Researcher: This site on thymidine kinase from a Planctomycetota bacterium mixes greasy, loop-borne side chains with acids and bases, so a binder must cover the former without stranding the latter. We have a 91-residue minibinder.

Target: MRSPTVYCGPMWGGKTEALISRLVRARIQEIPVLAFNPHLNDRYGTRDIRAHSGASFPATPVHSGEEILEVVRREQPQVVGIDEFFMIPSALAAVEYMVHRRIKVVVSTLDLDSEGVIWEGLGQLLAMAEEVVKCPAVCAVCKADAYFTFRKGYAPSERVLVGADEFYEPRCRRCFDQGQEAKRAATGEGSLFDGGS

Starting binder: QEEELSEEELEELAEKFKKISDRDGMRAAIMSAFDGNPDDDELVEENYRLIRQVLEYMYEKSDDEEEVYFADESLFFLDYMFERYRRRRKQ

Predicted structure:
């Protein structure tokens, strides 16, 4: 098993399901395995990571990479899963420690925000990973593999709980770039300087 | 100006948030409060307070451990996104 292994991509790419699948295999193989996810409160103890498909795996809620390492040192797993890597403080340092201790680390994370910018700390994780799996969705425009989360250009004019399904959609690079240019033209920032037409 | 939501309103908004999250993903539902073109800090902060209030209601009132877990995970991401937004305001 390569370590770390990173499942990354846009919101609809199935990253969490891929992580769960790897952790379930380790459990079937009877390998000591732990999973971690971020949490604000710990009132209910152990919780599940859950994929949209309904697949789940028991996880220990943590606030930070330091808490991951406290549990890892106590429980001494051979496989560790981390869901939502990008938003866990100090998670990179925890992964570095575990890899140096020959623990098999499997991570699920968003890679790019809706502007196409990498989340903090992810670049270093991807550089040290021995396996990176880009989990594509289907482009809403052209149906090719989509690696971007596109915001459809709606400004919040009301409370966010209006529930419009037009906020986000998966897009391939070409359709994403075209959509970003179109939004800039439509927002009154239409005096574009880049010559994108 | 100041908004007080009844338990009925909170329940309706909680159901709407869950429906949006089930269809689009929790992260999309939360990111929409912070992403966008307008520099309307007041609207962003109002949306943050509203979503947080709804999620706290779900966390405190639900007898379903799955809903409590969902609310807690959502609160963590919400606070992460708000802190990220605030850092950008230091521009």
């Amino acid at each position: 098993m390569r370590s770390p292994t990173v499942y990354c991509g846009p919101m609809w790419g199935g990253k969490t399901e891929a992580l769960i699948s790897r952790l379930v295999r380790a459990r079937i193989q009877e390998i000591p395995v732990l999973a971690f996810n971020p949490h604000l409160n710990d009132r209910y103890g152990t919780r599940d990571i859950r994929a949209h498909s309904g697949a789940s795996f028991p996880a220990t809620p943590v606030h930070s990479g330091e808490e991951i390492l406290e549990v890892v040192r106590r429980e001494q797993p051979q496989v560790v899963g981390i869901d939502e890597f990008f938003m866990i403080p100090s998670a990179l340092a925890a992964v570095e420690y575990m890899v140096h201790r020959r623990i098999k680390v499997v991570v699920s994370t968003l890679d790019l925000d809706s502007e196409g910018v990498i989340w903090e700390g992810l670049g270093q994780l991807l550089a040290m990973a021995e396996e990176v799996v880009k989990c594509p969705a289907v482009c809403a425009v052209c149906k090719a593999d989509a690696y971007f989360t596109f915001r459809k250009g709606y400004a919040p004019s009301e409370r966010v709980l209006v529930g419009a399904d037009e906020f986000y959609e998966p897009r391939c690079r070409r359709c994403f770039d075209q959509g970003q240019e179109a939004k800039r033209a439509a927002t009154g920032e239409g005096s574009l300087f880049d010559g994108g037409s | 100006q100041e908004e007080e939501l009844s338990e009925e309103e909170l329940e309706e908004l909680a159901e709407k948030f869950k429906k949006i999250s089930d269809r689009d993903g929790m992260r999309a539902a939360i990111m929409s409060a912070f992403d966008g073109n307008p520099d309307d800090d007041e609207l962003v902060e109002e949306n943050y307070r509203l979503i947080r209030q709804v999620l706290e209601y779900m966390y405190e009132k639900s007898d379903d451990e799955e809903e409590v877990y969902f609310a807690d995970e959502s609160l963590f991401f919400l606070d992460y996104m708000f802190e990220r937004y605030r850092r950008r305001r230091k521009q």

Modeller: Every structure and binding verdict here comes from computation rather than experiment. Each variant is built on, and compared with, the best design so far.

Researcher: How would you classify the predicted effect of glutamine in place of the binder's Arg84?

Modeller: Detrimental. Arg84, in helix 4, forms a salt bridge with target Asp113 and lies against target Trp119. Glutamine is shorter and uncharged, and the variant has no reliable pose.

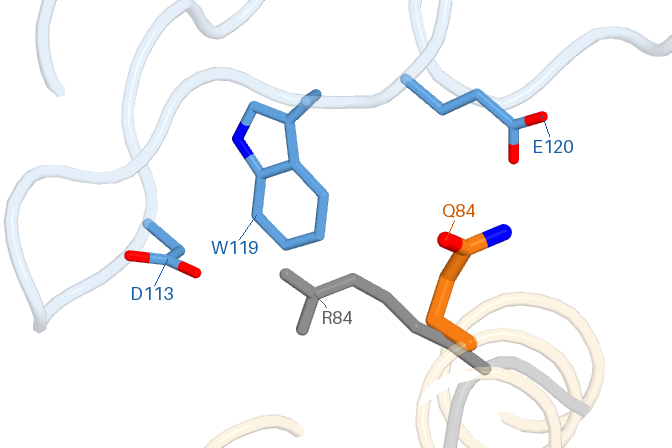
Glutamine (orange) in place of Arg84 (gray), with target Asp113, Trp119 and Glu120 (blue). In every panel, a dashed line is a polar contact in that particular model; the text follows the consensus of the predictions, so the two can differ.

Researcher: Does leucine in place of Arg84 strengthen predicted binding?

Modeller: No, it weakens it, and the placement is again uncertain. Leucine could suit the target's tryptophan but cannot pair with its aspartate, so greasiness alone seems insufficient.

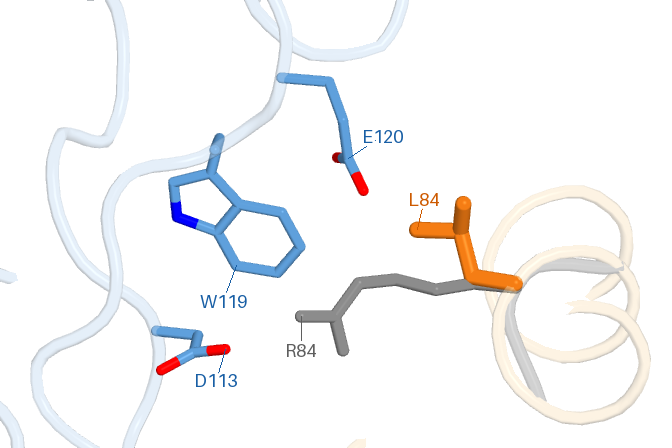
Leucine in place of Arg84, overlaid on the earlier pose near target Asp113 and Trp119.

Researcher: Which label fits tyrosine in place of Phe76?

Modeller: Neutral, as predicted. This helix 4 ring keeps its packing against target Pro38, His39, Leu40 and Met87. The hydroxyl adds a hydrogen bond to the Met87 backbone, perhaps only repaying the cost of shedding water. Phenylalanine stays.

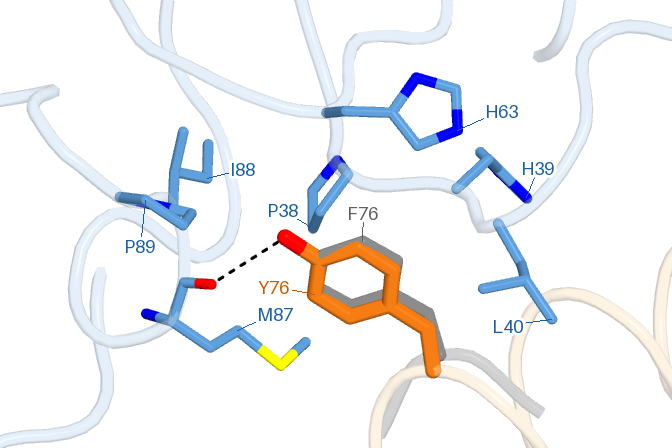
Tyrosine in place of Phe76, with target Pro38, His39, Leu40 and Met87.

Researcher: How do you classify asparagine in place of Arg27, tryptophan in place of Tyr80 and methionine in place of Arg87?

Modeller: Predicted to be detrimental, without a dependable pose. The arginines paired with target Glu84 and Glu120, respectively, while Tyr80 sat against target Phe86, Met87 and Trp119. Lost charges or a bulkier ring could be responsible.

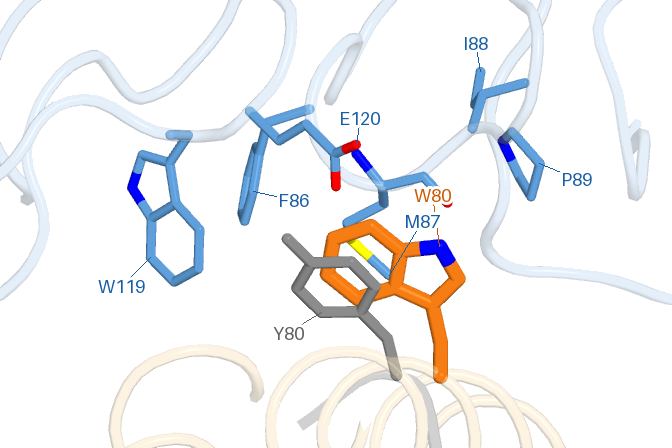
Tryptophan in place of Tyr80, with target Phe86, Met87 and Trp119.

Researcher: Is binding stronger with leucine in place of both Tyr69 and Phe76, plus methionine in place of Arg84?

Modeller: No, it is predicted to be far weaker, and no pose is convincing. Helix 4 gives up two rings, the Asp113 salt bridge and Tyr69's hydrogen bonds to target Asn37 and the Asp48 backbone. Their shares of the loss are unknown.

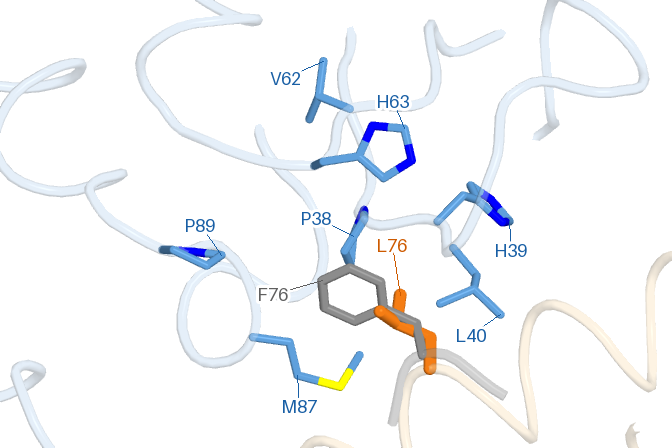
Leucine in place of Phe76, with target Pro38, His39, Leu40 and Met87.

Researcher: What label goes to valine in place of Ala28, tyrosine in place of Glu66 and glutamate in place of Asp72?

Modeller: Strongly detrimental in the prediction, with the placement unresolved. Ala28 nestled against target Met11 and Tyr168, and Glu66 paired with target Arg50. Asp72 bonded to target Leu40, Asn41 and Arg47. All three grow, so crowding is possible, as is the cost of a lost charge.

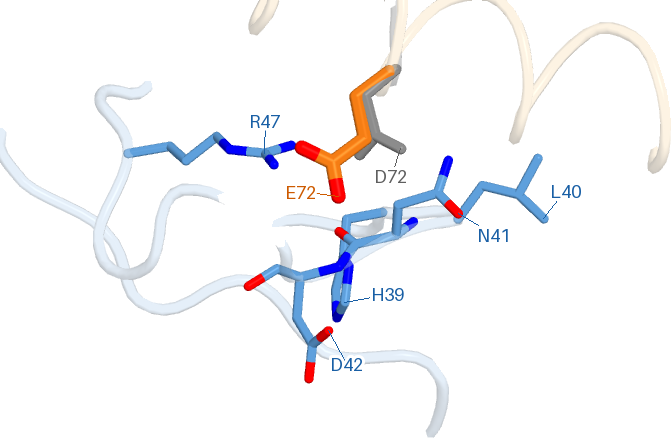
Glutamate in place of Asp72, overlaid on the earlier pose near target Leu40, Asn41 and Arg47.

Researcher: How would you class glutamate in place of Arg84?

Modeller: Strongly detrimental to predicted affinity, with no trustworthy pose. An acid facing target Asp113 would turn attraction into repulsion, which may explain why it fares worse than glutamine or leucine.

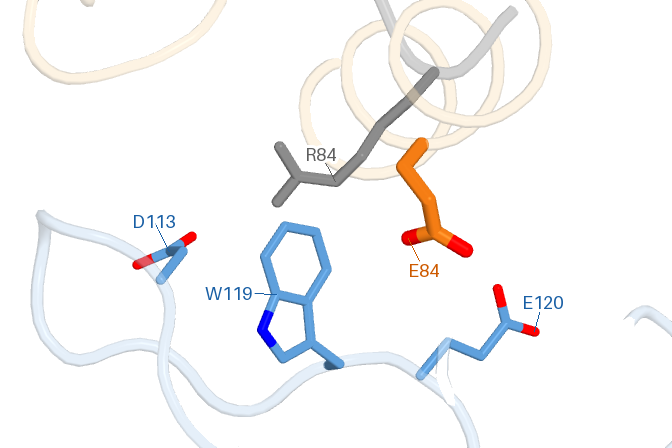
Glutamate in place of Arg84, with target Asp113, Trp119 and Glu120.

Researcher: Does binding improve with lysine in place of Tyr69 and tyrosine in place of both Phe76 and Arg84?

Modeller: No, modelled binding weakens and the pose is uncertain. Tyr76 was tolerated alone, so suspicion falls on losing the Asp113 salt bridge or bringing lysine near target Arg47.

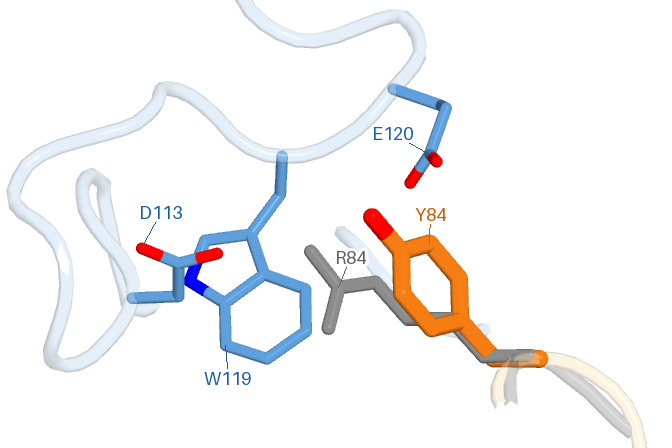
Tyrosine in place of Arg84, overlaid on the earlier pose near target Asp113 and Trp119.

Researcher: Your label for glutamate in place of Arg23, phenylalanine in place of Leu43 and glutamine in place of Arg84?

Modeller: Neutral by prediction, but in a different pose. Arg23 lay against target Asp165 and Leu43 grazed the target loop around Ser157; neither replacement holds a steady contact. Gln84 now brushes target Leu40 and Glu84, so this says little about the original arrangement. None is kept.

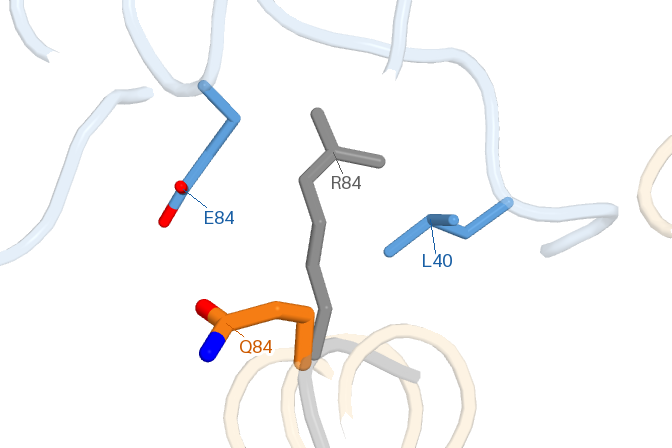
Glutamine in place of Arg84 near target Leu40 and Glu84, with the old binder overlaid on the new pose.

Researcher: And the classification for phenylalanine in place of Leu50?

Modeller: Predicted neutral, so it is not adopted. Leu50, in helix 3, rested on target Arg159. The binder docks differently and the ring finds no lasting partner; the contacts don't explain the tie.

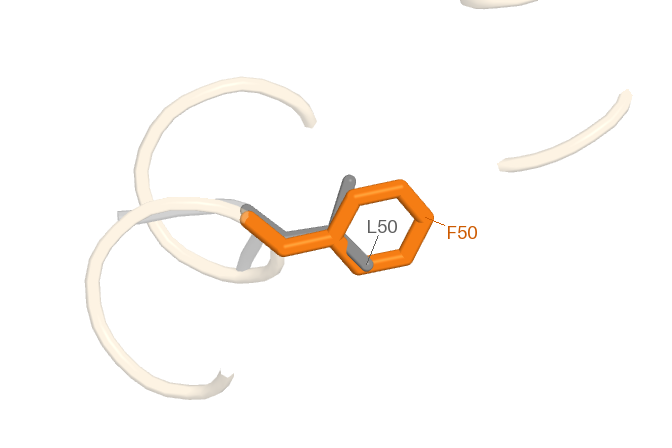
Phenylalanine in place of Leu50, with the old binder overlaid on the new pose and no target residue close enough to show.

Researcher: Do proline in place of Arg23, leucine in place of Ala29 and glutamate in place of Asp72 strengthen binding?

Modeller: No, predicted binding stays about the same. Pro23 loses target Asp165, Leu29 makes only glancing contact, and Glu72 still reaches target Leu40 and Asn41 but loses Arg47. Binder Asp24 gains target Met11 and Trp12, perhaps offsetting these and other losses. The starting design remains our reference.

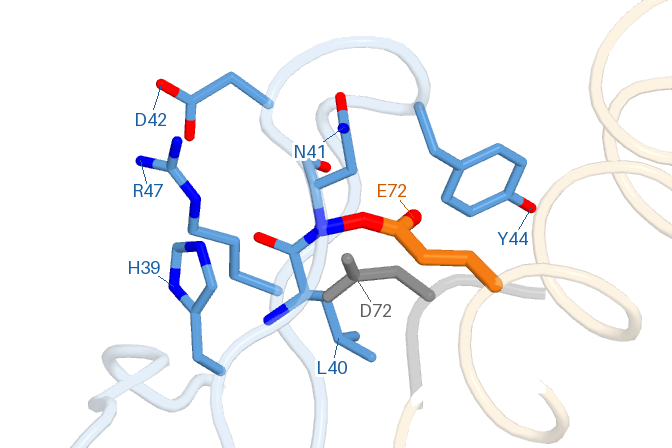
Glutamate in place of Asp72, with target Leu40, Asn41 and Arg47.

Researcher: Which label suits tyrosine in place of Asp35?

Modeller: Detrimental, the prediction says, with no secure pose. Asp35, in helix 2, hydrogen-bonds to target Ser114 and Tyr168 beside Arg151. A bulky ring probably cannot reproduce that compact polar fit.

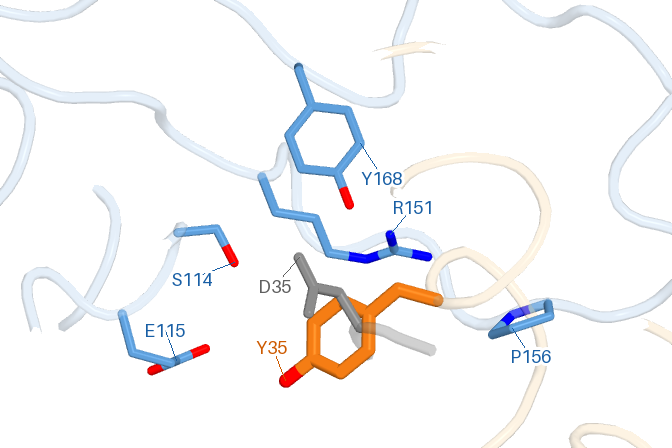
Tyrosine in place of Asp35, overlaid on the earlier pose near target Ser114, Arg151 and Tyr168.

Researcher: How do you classify methionine in place of Arg27?

Modeller: Predicted to enhance binding, so it is carried forward. This helix 2 position gives up its salt bridge to target Glu84, but still touches that residue and adds target Phe86. Binder Glu73 also no longer sits near Glu84's like charge, and packs against target His39. Nonpolar packing and reduced repulsion plausibly outweigh the lost pair.

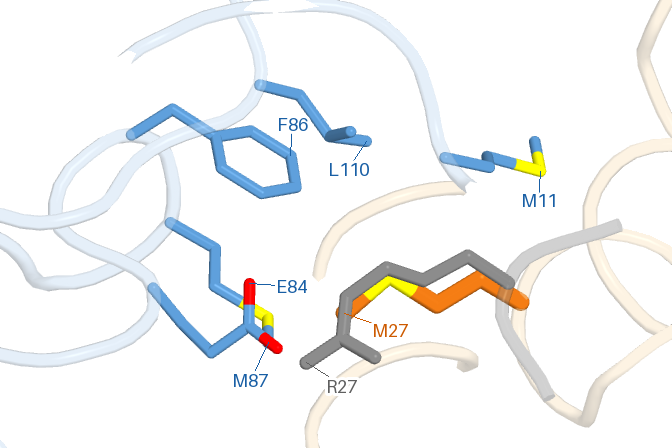
Methionine in place of Arg27, with target Glu84 and Phe86.

Researcher: On that Met27 design, does leucine in place of Glu73 strengthen binding?

Modeller: No, computed binding gets weaker. The binder takes another pose, with Leu73 against target Trp119 instead of His39. The glutamate may help set the orientation of helix 4.

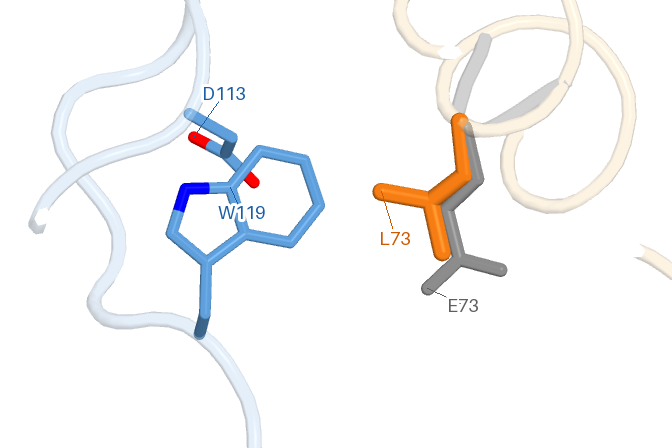
Leucine in place of Glu73 near target Asp113 and Trp119, with the old binder overlaid on the new pose.

Researcher: What label for tyrosine in place of Asn47?

Modeller: Detrimental, as modelled. Asn47, in helix 3, skimmed target Glu158, Arg159 and Val160. Tyrosine finds no stable partner and the pose shifts, taking binder Leu13 and Phe17 off target Leu161. The ring may be too large here.

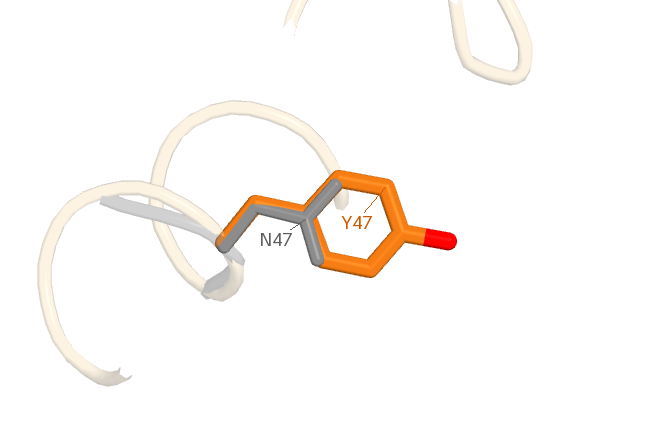
Tyrosine in place of Asn47, with the old binder overlaid on the new pose and no target residue close enough to show.

Researcher: Classify alanine in place of Val54, asparagine in place of Tyr59 and aspartate in place of Phe76.

Modeller: Predicted neutral, in a shifted pose. Ala54 loses a faint contact with target Leu161, and Asn59 trades target Asn41 and Arg43 for a hydrogen bond to Tyr44. Asp76 gives up some packing but bonds to target Leu40, Asn41 and Arg47. Polar gains may balance the losses. These mutations are dropped.

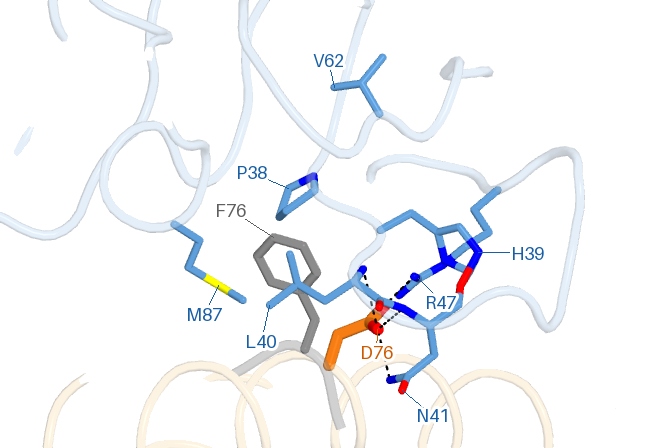
Aspartate in place of Phe76, with target His39, Leu40, Asn41 and Arg47.

Researcher: Is binding strengthened by leucine in place of Ser32, glutamate in place of Asp35 and histidine in place of Leu43?

Modeller: No, it is expected to be much weaker, with no credible pose. Ser32 and Asp35 bonded to target Arg151 and Tyr168, while Leu43 lay against target Glu158. Lengthening Asp35 may disturb that network, though no mutation is isolated.

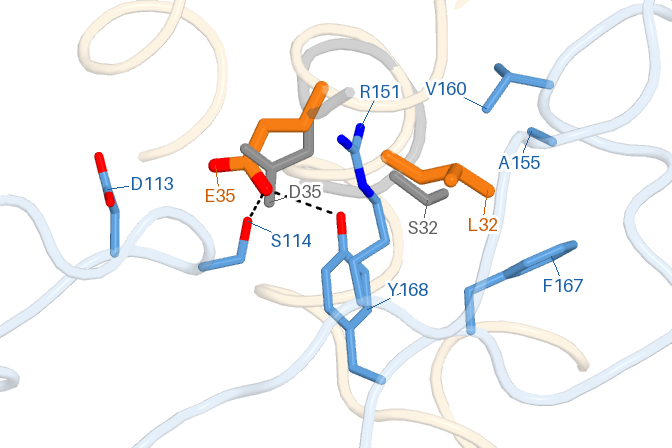
Glutamate in place of Asp35 and leucine in place of Ser32, with target Ser114, Arg151 and Tyr168.

Researcher: Which label for glutamate in place of Ser32, serine in place of Gly36 and aspartate in place of Glu60?

Modeller: Strongly beneficial in the prediction, and all three are kept. Ser32 bonded only through its backbone. Glu32 adds a salt bridge to target Arg151, a side-chain hydrogen bond to Tyr168, and packing against Leu161 and Ala164. Ser36 makes light contact and Asp60 nothing steady, while binder Arg23 gains target Thr16 and Asp83. Glu32 looks the likeliest contributor, but the credit belongs to the set.

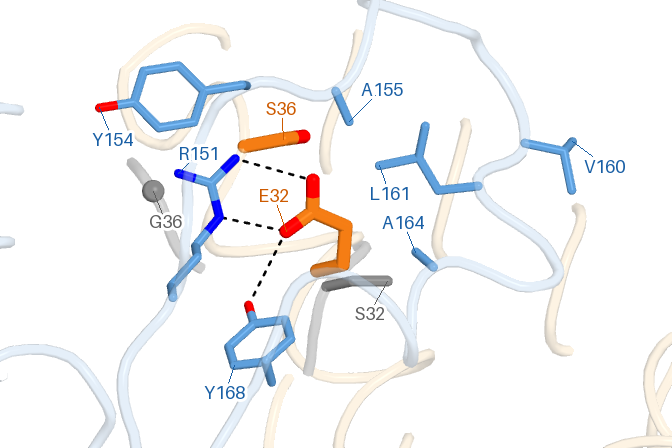
Glutamate in place of Ser32 and serine in place of Gly36, with target Arg151, Leu161, Ala164 and Tyr168.

Researcher: Which design is best overall?

Modeller: That one, carrying Met27, Glu32, Ser36 and Asp60. It has a confident modelled interface and is predicted to bind far better than the start.

Final binder: QEEELSEEELEELAEKFKKISDRDGMMAAIMEAFDSNPDDDELVEENYRLIRQVLEYMYDKSDDEEEVYFADESLFFLDYMFERYRRRRKQ

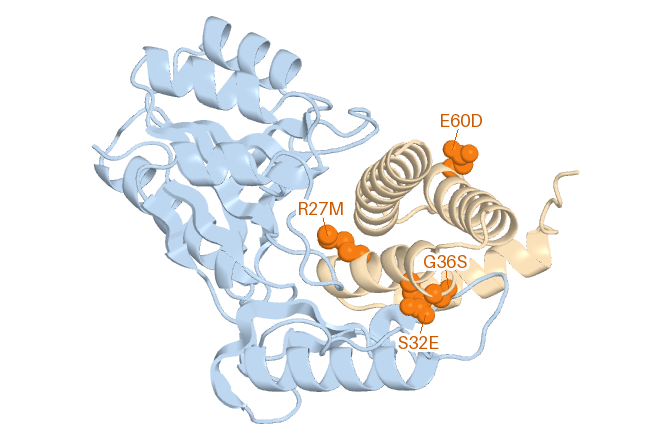
The final complex, with the target pale blue, the binder pale orange and the changed side chains as orange spheres.

Researcher: So what does this target want?

Modeller: The predictions favor an interface carried by binder helices 2 and 4. On helix 2, they favor methionine at 27 against target Phe86, glutamate at 32 reaching Arg151, and a compact aspartate at 35 bonding to Ser114 and Tyr168. Binder Arg23 pairs with target Asp83 and Glu84.

On helix 4, they favor Arg84 facing target Asp113 and retaining Glu73 beside His39. Binder Tyr69 and Asp72 bond to the target's His39 loop, while Phe76, Phe77 and Tyr80 cover the patch around its Met87, though position 76 can tolerate polar replacements. They disfavor tyrosine at 35 or 47, leucine at 73, and removing the positive charge at 84, above all by putting an acid there.